The target is the Activator of Hsp90 ATPase homologue 1/2-like C-terminal domain-containing protein: MSVTSLDKDLDNLTLTLVADFAAPVERVWQLWSDPRQLERWWGPPAYPATVEEHDLTPGGDVTYFMTGPEGEKFRGWWRVATVDAPRSLEFTDGFADEDGVPNAAMPTTANRVTLTERDGGTRMEMRAVFDTREQMEQLMTMGMAEGLREAAGQMDALLAA

The starting design is an 87-residue minibinder: GKFNAKDYTLEELQKKLLKEVTKNLNGKRLTLKDVAKIISENVVGLDDDDILAEVYRFFESFKKLFKQAEKDKLTKDEFIALAKANQ

Predicted complex (target, then binder):
């Protein structure tokens, strides 16, 4: 099992996932930096993701949707803050309406991903920071922690290929 | 109920419902059935099927984007019917 911890810290308003992969840093980075690889793990198998825009530069956008069994589309977006390839990425993660417009009623999260060499493989840390305790509680109620663990689990299968 | 949906824009309503759902679930994971029940018990004036369809899509988006299991088999029409039960 690649995920070694998933820590909710309501005092510091963070959710932190740590995963260890046997693959080298550059290979794990491709799962983020190649939109055709990102879409293979960012969405659940029953609701496949499609990445439309993928601009991993400061101020760039990543836009995607998940397709339901009846053709429904559920849209999300990232706004990229920093990129230090192949080691780190910071972005805001948010929800969009059916036209791809960010939905102001839905909370957003600030995320930092870091990849470091460890024991011949890669340690990935994904850290989400929340603005308020209420926002964190909302996203935990909606299943964000469980979703992050499941997404990281799909990365294993891609790295093993 | 506790508030009248007609006092709010759709966006304001979505934000209020998100707060109400979070409070009532008290750490339990979201189901669409629970959302419909919370609406029926806490909201008056929400009898417009198009608005209810938008509320359904709002919460359904959370489920799908957070990869939640398909144990909640509530359709859009079933959600609307349950949410309107006390209107």
């Amino acid at each position: 099992m690649s995920v070694t911890s998933l820590d909710k810290d309501l005092d510091n308003l963070t959710l932190t996932l740590v995963a260890d992969f046997a693959a080298p840093v550059e290979r794990v980075w491709q799962l983020w930096s190649d939109p055709r690889q990102l879409e293979r793990w960012w969405g659940p198998p029953a609701y496949p993701a499609t990445v439309e825009e993928h601009d991993l530069t400061p101020g760039g956008d990543v836009t995607y949707f998940m397709t339901g069994p009846e053709g429904e589309k559920f849209r999300g977006w990232w706004r990229v803050a920093t990129v230090d390839a192949p080691r780190s990425l910071e972005f805001t993660d948010g929800f969009a309406d059916e036209d791809g417009v960010p939905n102001a009623a839905m909370p957003t999260t600030a995320n930092r991903v870091t990849l470091t060499e460890r024991d011949g493989g890669t340690r990935m840390e994904m850290r989400a920071v929340f603005d308020t305790r209420e926002q964190m509680e909302q996203l935990m109620t909606m299943g964000m922690a469980e979703g992050l663990r499941e997404a990281a689990g799909q990365m294993d299968a891609l790295l093993a290929a | 109920g506790k508030f009248n949906a007609k006092d709010y824009t759709l966006e304001e309503l979505q934000k209020k419902l998100l707060k109400e759902v979070t409070k009532n679930l008290n750490g339990k994971r979201l189901t669409l059935k629970d959302v419909a029940k919370i609406i029926s018990e806490n909201v008056v004036g929400l009898d417009d099927d198009d608005i209810l369809a938008e509320v359904y899509r709002f919460f359904e988006s959370f489920k799908k984007l957070f990869k939640q299991a398909e144990k909640d088999k509530l359709t859009k029409d079933e959600f609307i019917a349950l949410a309107k039960a006390n209107q």

On one side of the site, the target's strands present Tyr64, Met66, Phe74 and Phe95 alongside acidic Asp93, with Tyr47 and Met106 in nearby loops. On the other, a largely helical stretch carries Leu139, Met142 and Met144 among several glutamates. The binder's third helix spans both sides, supported by its first helix and adjoining loops. Every structure and binding effect described here comes from computation, not measurement. Each variant is made from, and compared with, the best design so far, called the reference.

The first variant changes Lys64 to Ala and Leu65 to Arg in the binder's third helix. The lysine lies against target Tyr47 and Phe74, the leucine against target Met66, Phe74 and Phe95. This variant is predicted to bind far more tightly and becomes the reference. Ala64 keeps both aromatic neighbours. Arg65 still touches target Phe95, forms a salt bridge with Asp93, and hydrogen-bonds to target Tyr64 and the Gly94 backbone. Arginine's hydrocarbon stem and charged tip probably suit this mixed surface, although either substitution could contribute.

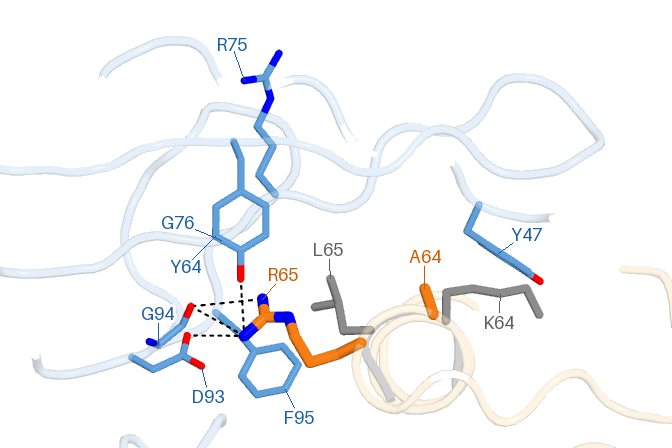
Leu65 to Arg and Lys64 to Ala, with old side chains in gray, new ones in orange, and target residues including Tyr47, Tyr64, Asp93 and Phe95 in blue. Throughout, dashed lines are the polar contacts of just the one model drawn; a bond that most other predictions lack is treated as absent in the text.

In the same helix, Phe62 to Leu and Phe66 to His replace rings that share target Met142. Phe62 also meets target Phe95, Met106 and Pro107, while Phe66 meets Leu139, Gly143 and Met144. When both are introduced, the modelled complex is far weaker. The binder cannot be placed reliably, so loss of hydrophobic contact is only an inference from the smaller leucine and more polar histidine.

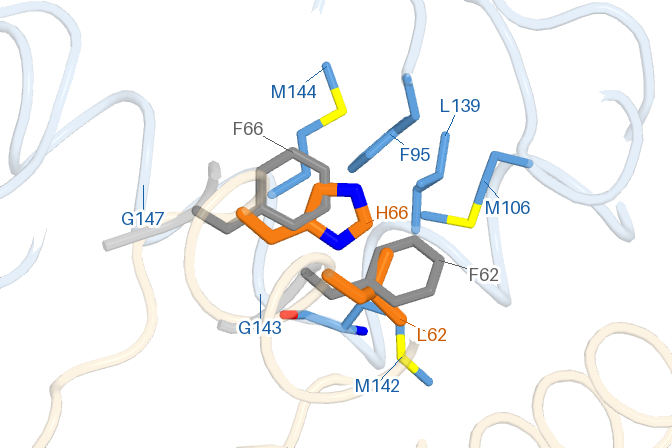
Phe62 to Leu and Phe66 to His, overlaid on the reference pose near target Phe95, Met106, Met142 and Met144.

Lys15 to Phe alters a first-helix contact with target Ala105. It comes with Lys67 to Val, at a binder loop residue that hydrogen-bonds to target Gln154 and the backbone of Trp41 and Trp42. The pair weakens predicted binding. Phe15 only grazes Ala105, and Val67 rests against target Gly147 and Glu150 without those hydrogen bonds. A branched side chain may suit this loop poorly, but its effect is not isolated.

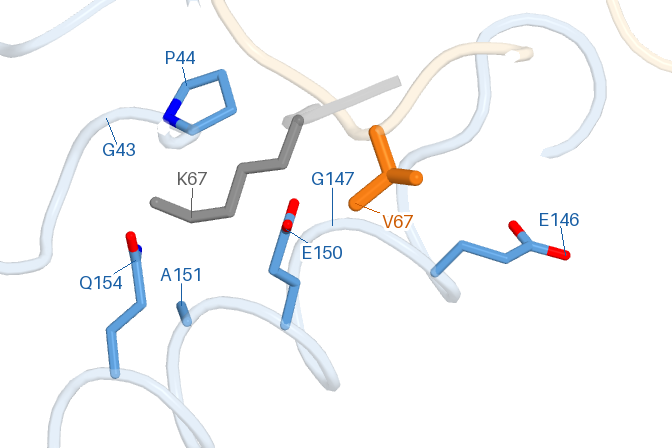
Lys67 to Val near target Pro44, Gly147, Glu150 and Gln154.

Binder Phe66 to Ile, alone, replaces the ring lying against target Leu139, Met142, Gly143 and Met144. The variant is computed to bind far less tightly. Isoleucine reaches only the methionines, which suggests that hydrophobicity is insufficient here without the reach and flat face of the ring.

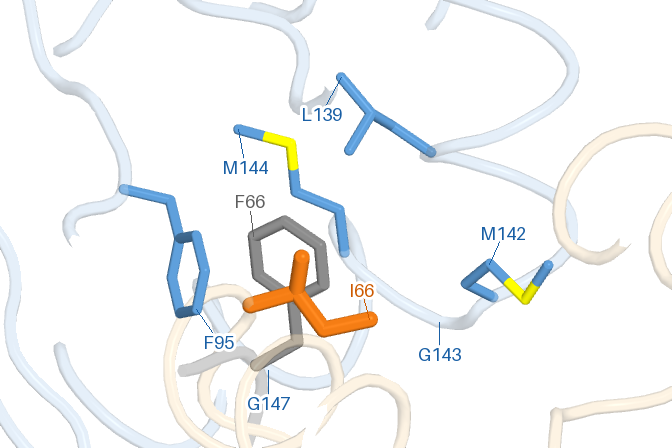
Phe66 to Ile among target Leu139, Met142, Gly143 and Met144.

Lys15 to Glu and Gln68 to Ser change binder residues touching target Ala105 and Gly143, respectively. With these in place, the predicted complex is weaker. Glu15 scarcely reaches Ala105, and Ser68 has no lasting partner in the target. Thinner peripheral contact or added negative charge near an acidic site could be responsible.

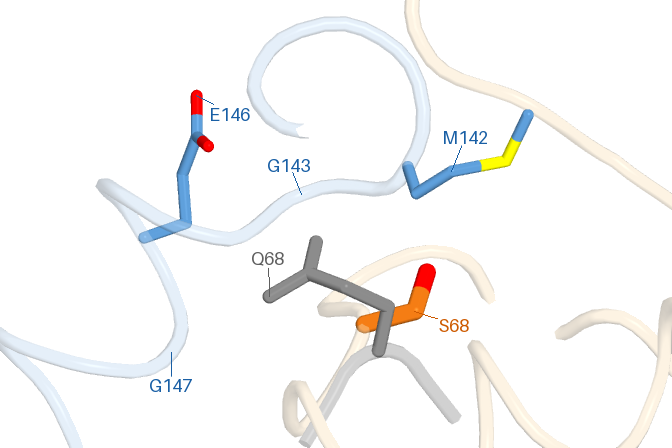
Gln68 to Ser near target Met142, Gly143 and Glu146.

Lys67 to Gly removes the binder loop side chain that hydrogen-bonds to target Trp41, Trp42 and Gln154. This substitution strengthens predicted binding and is carried forward. Glycine only brushes target Pro44 and Glu150, but elsewhere binder Arg29 gains contact with target Gly143, and binder Leu30 forms a backbone hydrogen bond with target Thr141. Glycine's flexibility may let the binder settle in a way that outweighs the lost bonds.

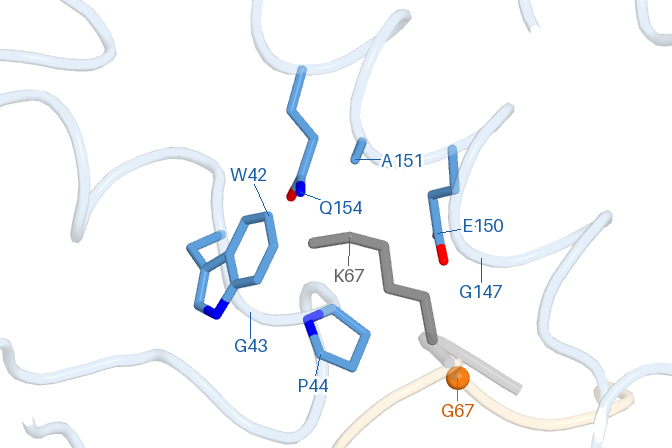
Lys67 to Gly near target Trp42, Pro44, Glu150 and Gln154.

Binder Phe58 to His changes a third-helix contact with target Ala105 and Met106, while Arg65 to Phe replaces the partner of target Asp93. The variant is predicted to bind less tightly. His58 keeps the same neighbours. Phe65 lies broadly across the strands, touching target Tyr64, Met66, Phe74 and Phe95, but the salt bridge and hydrogen bonds are gone. Wider nonpolar contact seems a poor exchange for them, though His58 may share the cost.

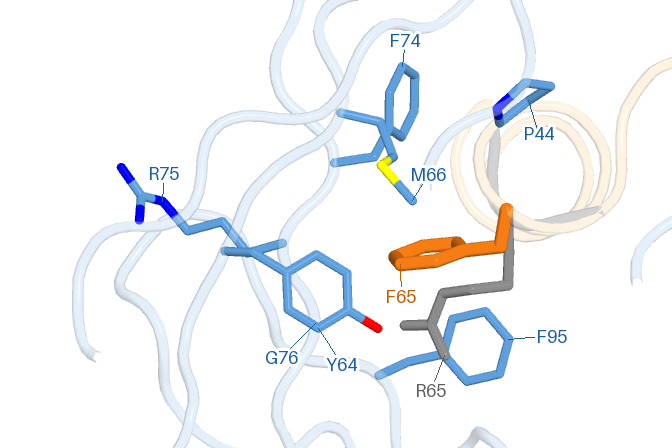
Arg65 to Phe beside target Tyr64, Met66, Phe74 and Phe95.

Leu18 to Tyr is paired with Gln68 to Arg. The binder's first-helix leucine touches target Gln138 and Met142, and the glutamine now skims target Ala46 and Tyr47. When these are introduced, the computed complex is weaker. Tyr18 retains the leucine's partners and Arg68 rests on Tyr47, so the contacts offer no clear explanation.

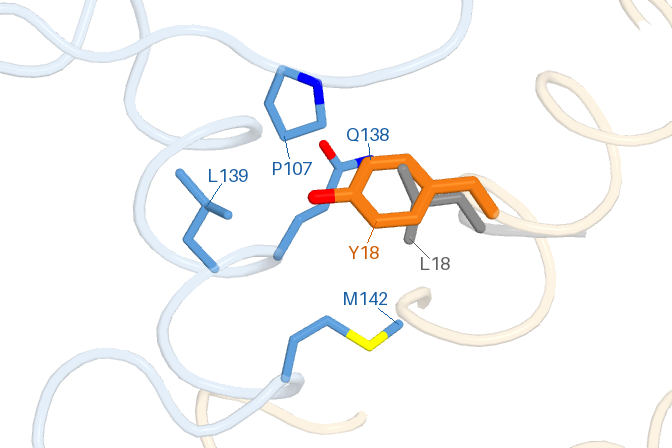
Leu18 to Tyr near target Pro107, Gln138 and Met142.

Binder Leu18 to Tyr, beside target Gln138 and Met142, next accompanies Phe66 to Trp, where the existing ring touches target Phe95, Leu139 and Met142 through Met144. The combination weakens predicted binding. Both positions keep their partners, and Trp66 adds target Gly147. The larger rings may fit less comfortably, but since Tyr18 appears in both this and the preceding variant, tryptophan cannot be singled out.

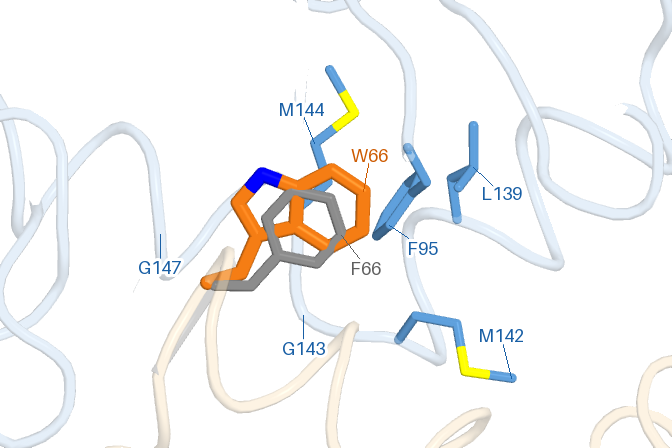
Phe66 to Trp among target Phe95, Leu139, Met142, Met144 and Gly147.

Arg29 to Gly removes a binder loop side chain lying against target Gly143 and Glu146, and Ala64 to Thr enlarges the one facing target Tyr47 and Phe74. This variant is expected to bind far less tightly. Thr64 adds target Met66, but Gly29 makes only glancing contact, and neighbouring Leu30 loses its backbone bond to target Thr141. A loosened loop and a β-branched residue in the helix are both plausible causes.

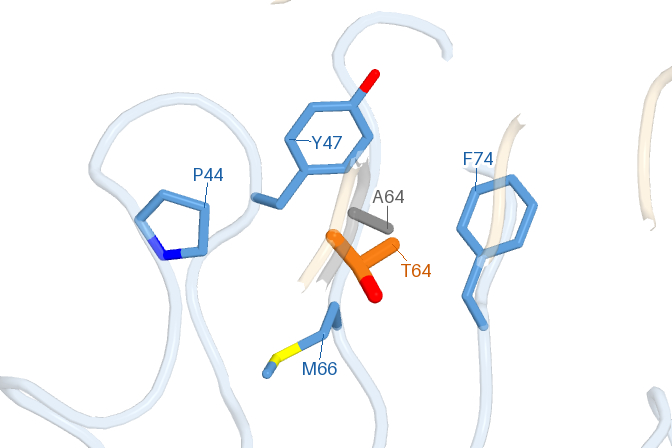
Ala64 to Thr beside target Tyr47, Met66 and Phe74.

Binder Phe62 to Ile replaces the ring against target Phe95, Met106, Pro107 and Met142, while Ala64 to Arg lengthens the side chain by target Tyr47 and Phe74. With both introduced, the modelled complex is far weaker. Ile62 loses Pro107, and Arg64 gains a hydrogen bond to Tyr47. That bond apparently cannot offset poorer filling at position 62, extra bulk at 64, or both.

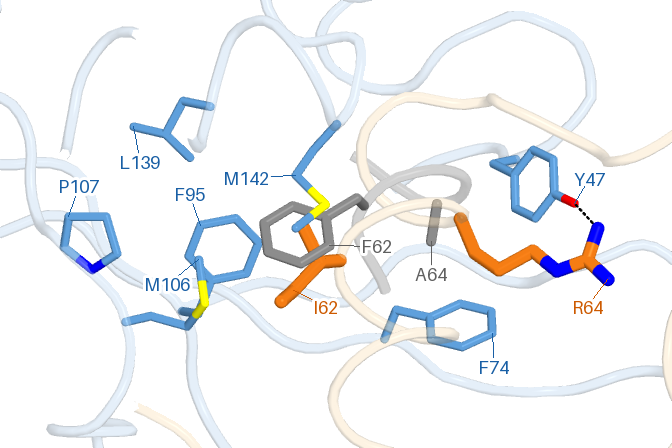
Phe62 to Ile and Ala64 to Arg near target Tyr47, Phe74, Phe95, Pro107 and Met142.

Phe59 to Asp changes a third-helix contact with target Met142, and Ala64 to Val again alters the binder's contact with target Tyr47 and Phe74. Together they greatly weaken predicted binding, and no dependable model of the complex emerges. A carboxylate beside methionine would probably be costly to bury, and valine is less suited to a helix than alanine.

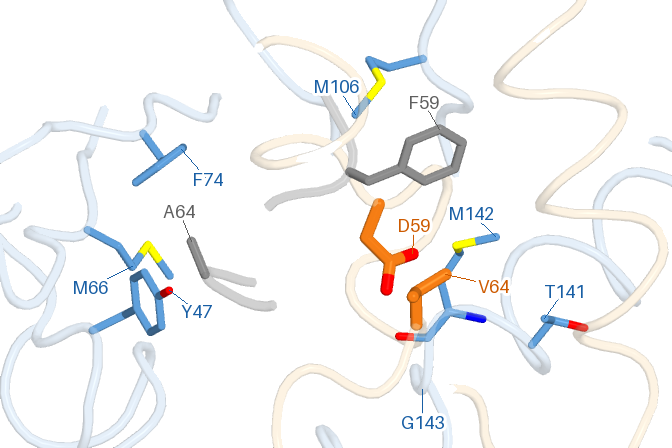
Phe59 to Asp and Ala64 to Val, overlaid on the reference pose near target Tyr47, Phe74 and Met142.

Binder Phe62 to Tyr adds a hydroxyl to the ring by target Phe95, Met106 and Met142, while Arg65 to Glu reverses the charge facing target Asp93. The variant is predicted to bind far less tightly. Its position on the target is uncertain, leaving repulsion from Asp93 and burial of the hydroxyl as reasonable conjectures.

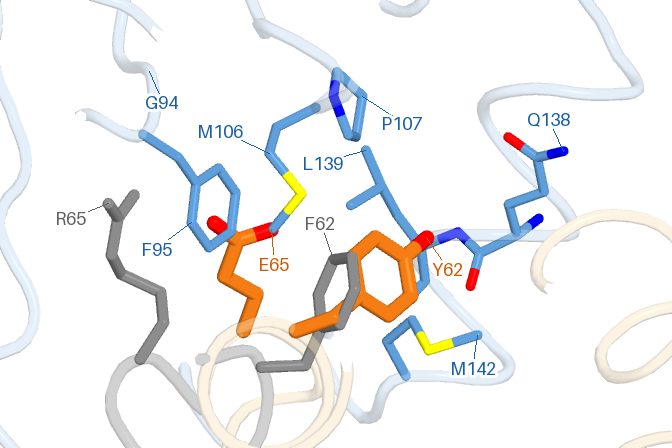
Phe62 to Tyr and Arg65 to Glu, overlaid on the reference pose near target Gly94, Phe95, Met106 and Met142.

Lys28 to Arg and Leu30 to Phe fall in one binder loop. The lysine grazes target Thr141, while the leucine touches Thr141 and Met142 and makes the backbone bond to Thr141. When the pair is introduced, the predicted complex is tighter, and this variant becomes the reference. Both positions keep their contacts, and binder Lys19 regains a salt bridge with target Glu134. Phenylalanine may cover the same patch more fully, though the contacts do not establish which substitution matters.

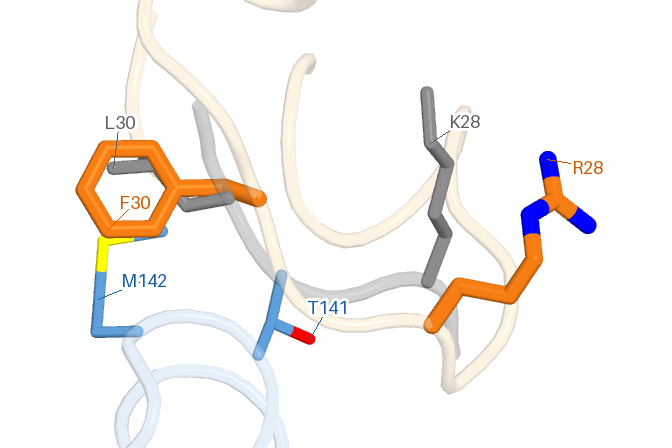
Lys28 to Arg and Leu30 to Phe beside target Thr141 and Met142.

In the binder's first helix, Lys15 to Ile and Lys19 to Arg alter the contact with target Ala105 and the salt bridge with Glu134. They leave predicted binding about as it is, and the reference stands. Both interactions persist, suggesting some tolerance at this edge.

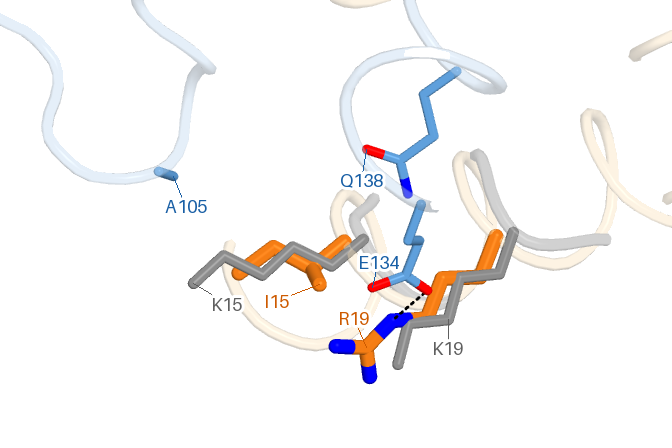
Lys15 to Ile and Lys19 to Arg near target Ala105, Glu134 and Gln138.

Leu18 to Asn and Phe59 to Leu change binder residues that both touch target Met142, with Leu18 also meeting Gln138. This variant is computed to bind less tightly. Asn18 retains only Gln138, and Leu59 makes no consistent contact. Uncovering the methionine is the likely cost.

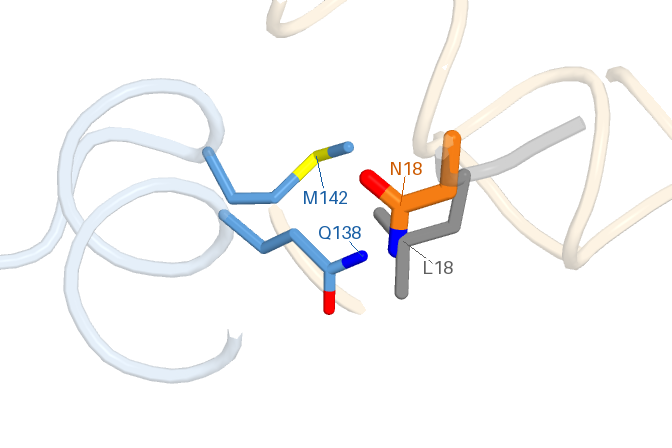
Leu18 to Asn beside target Gln138 and Met142.

Binder Phe30 to Trp enlarges the ring on target Thr141 and Met142, and Arg65 to Met removes the charge paired with target Asp93. With these introduced, the modelled complex is weaker. Trp30 loses Thr141 and hydrogen-bonds to the Met142 backbone instead. Met65 spreads over the strands without polar bonds, as Phe65 does, again suggesting that arginine's tip matters, although the altered loop may contribute.

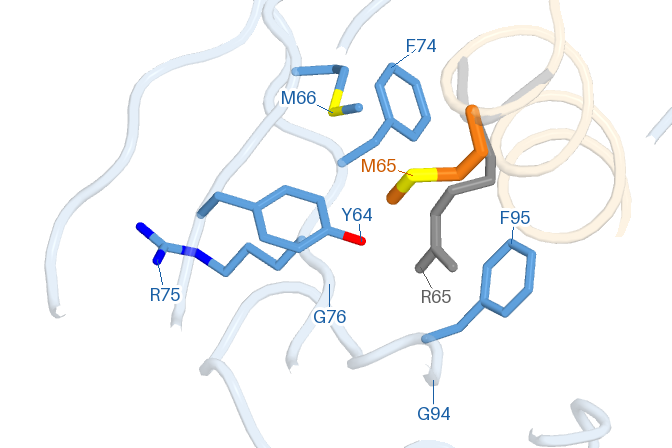
Arg65 to Met beside target Tyr64, Met66, Phe74 and Phe95.

Lys15 to Tyr and Ser61 to Val change the binder's contacts with target Ala105 and Phe74, respectively. The pair leaves predicted binding essentially unchanged and is not retained. Tyr15 adds target Met106 and Val61 adds Phe95, but binder Arg57 loses target Phe74 and its hydrogen bond to the Lys73 backbone. The gains and losses may cancel.

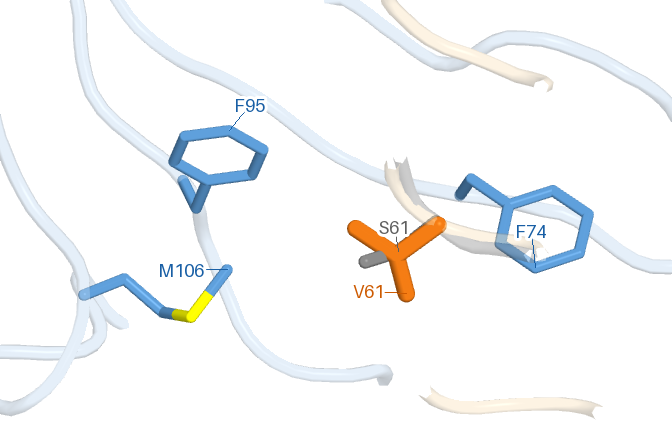
Ser61 to Val near target Phe74, Phe95 and Met106.

The best design overall, predicted to bind far more tightly than the start, carries Lys28 to Arg, Leu30 to Phe, Lys64 to Ala, Leu65 to Arg and Lys67 to Gly: GKFNAKDYTLEELQKKLLKEVTKNLNGRRFTLKDVAKIISENVVGLDDDDILAEVYRFFESFKARFGQAEKDKLTKDEFIALAKANQ

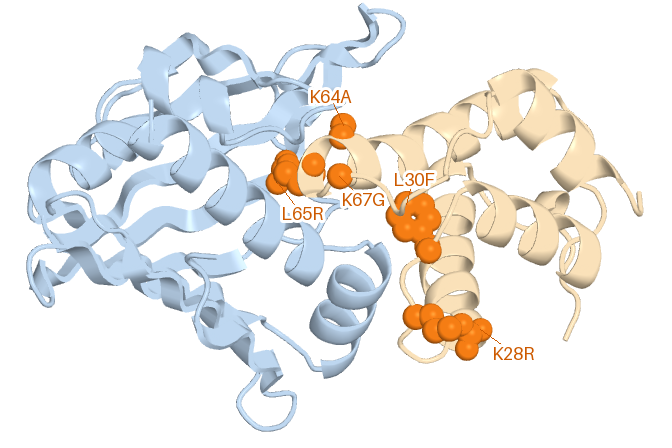
The whole final complex, with the target in pale blue, the binder in pale orange and side chains that differ from the start as orange spheres.

Against this target, the predictions favor a binder that surrounds target Met142 with nonpolar side chains, here Leu18, Phe30, Phe59, Phe62 and Phe66. The evidence is most direct for Phe66, as the others change only in pairs. Over the strands, they favor arginine at binder position 65, reaching target Asp93, Tyr64 and Gly94, next to a small alanine at 64 against target Tyr47 and Phe74. In the binder's loops, they favor glycine at 67, a retained Arg29, and a backbone hydrogen bond from position 30 to target Thr141.

Binder positions 15, 19 and 61 appear to accept some substitutions without predicted gain. The changes to avoid, mostly judged in combination, are smaller or more polar replacements for the third helix's phenylalanines, larger residues at 64, nonpolar or acidic residues at 65, and tyrosine or asparagine at 18. Touching more of the target does not in itself improve predicted binding, which seems to depend more on matching each patch in shape and polarity.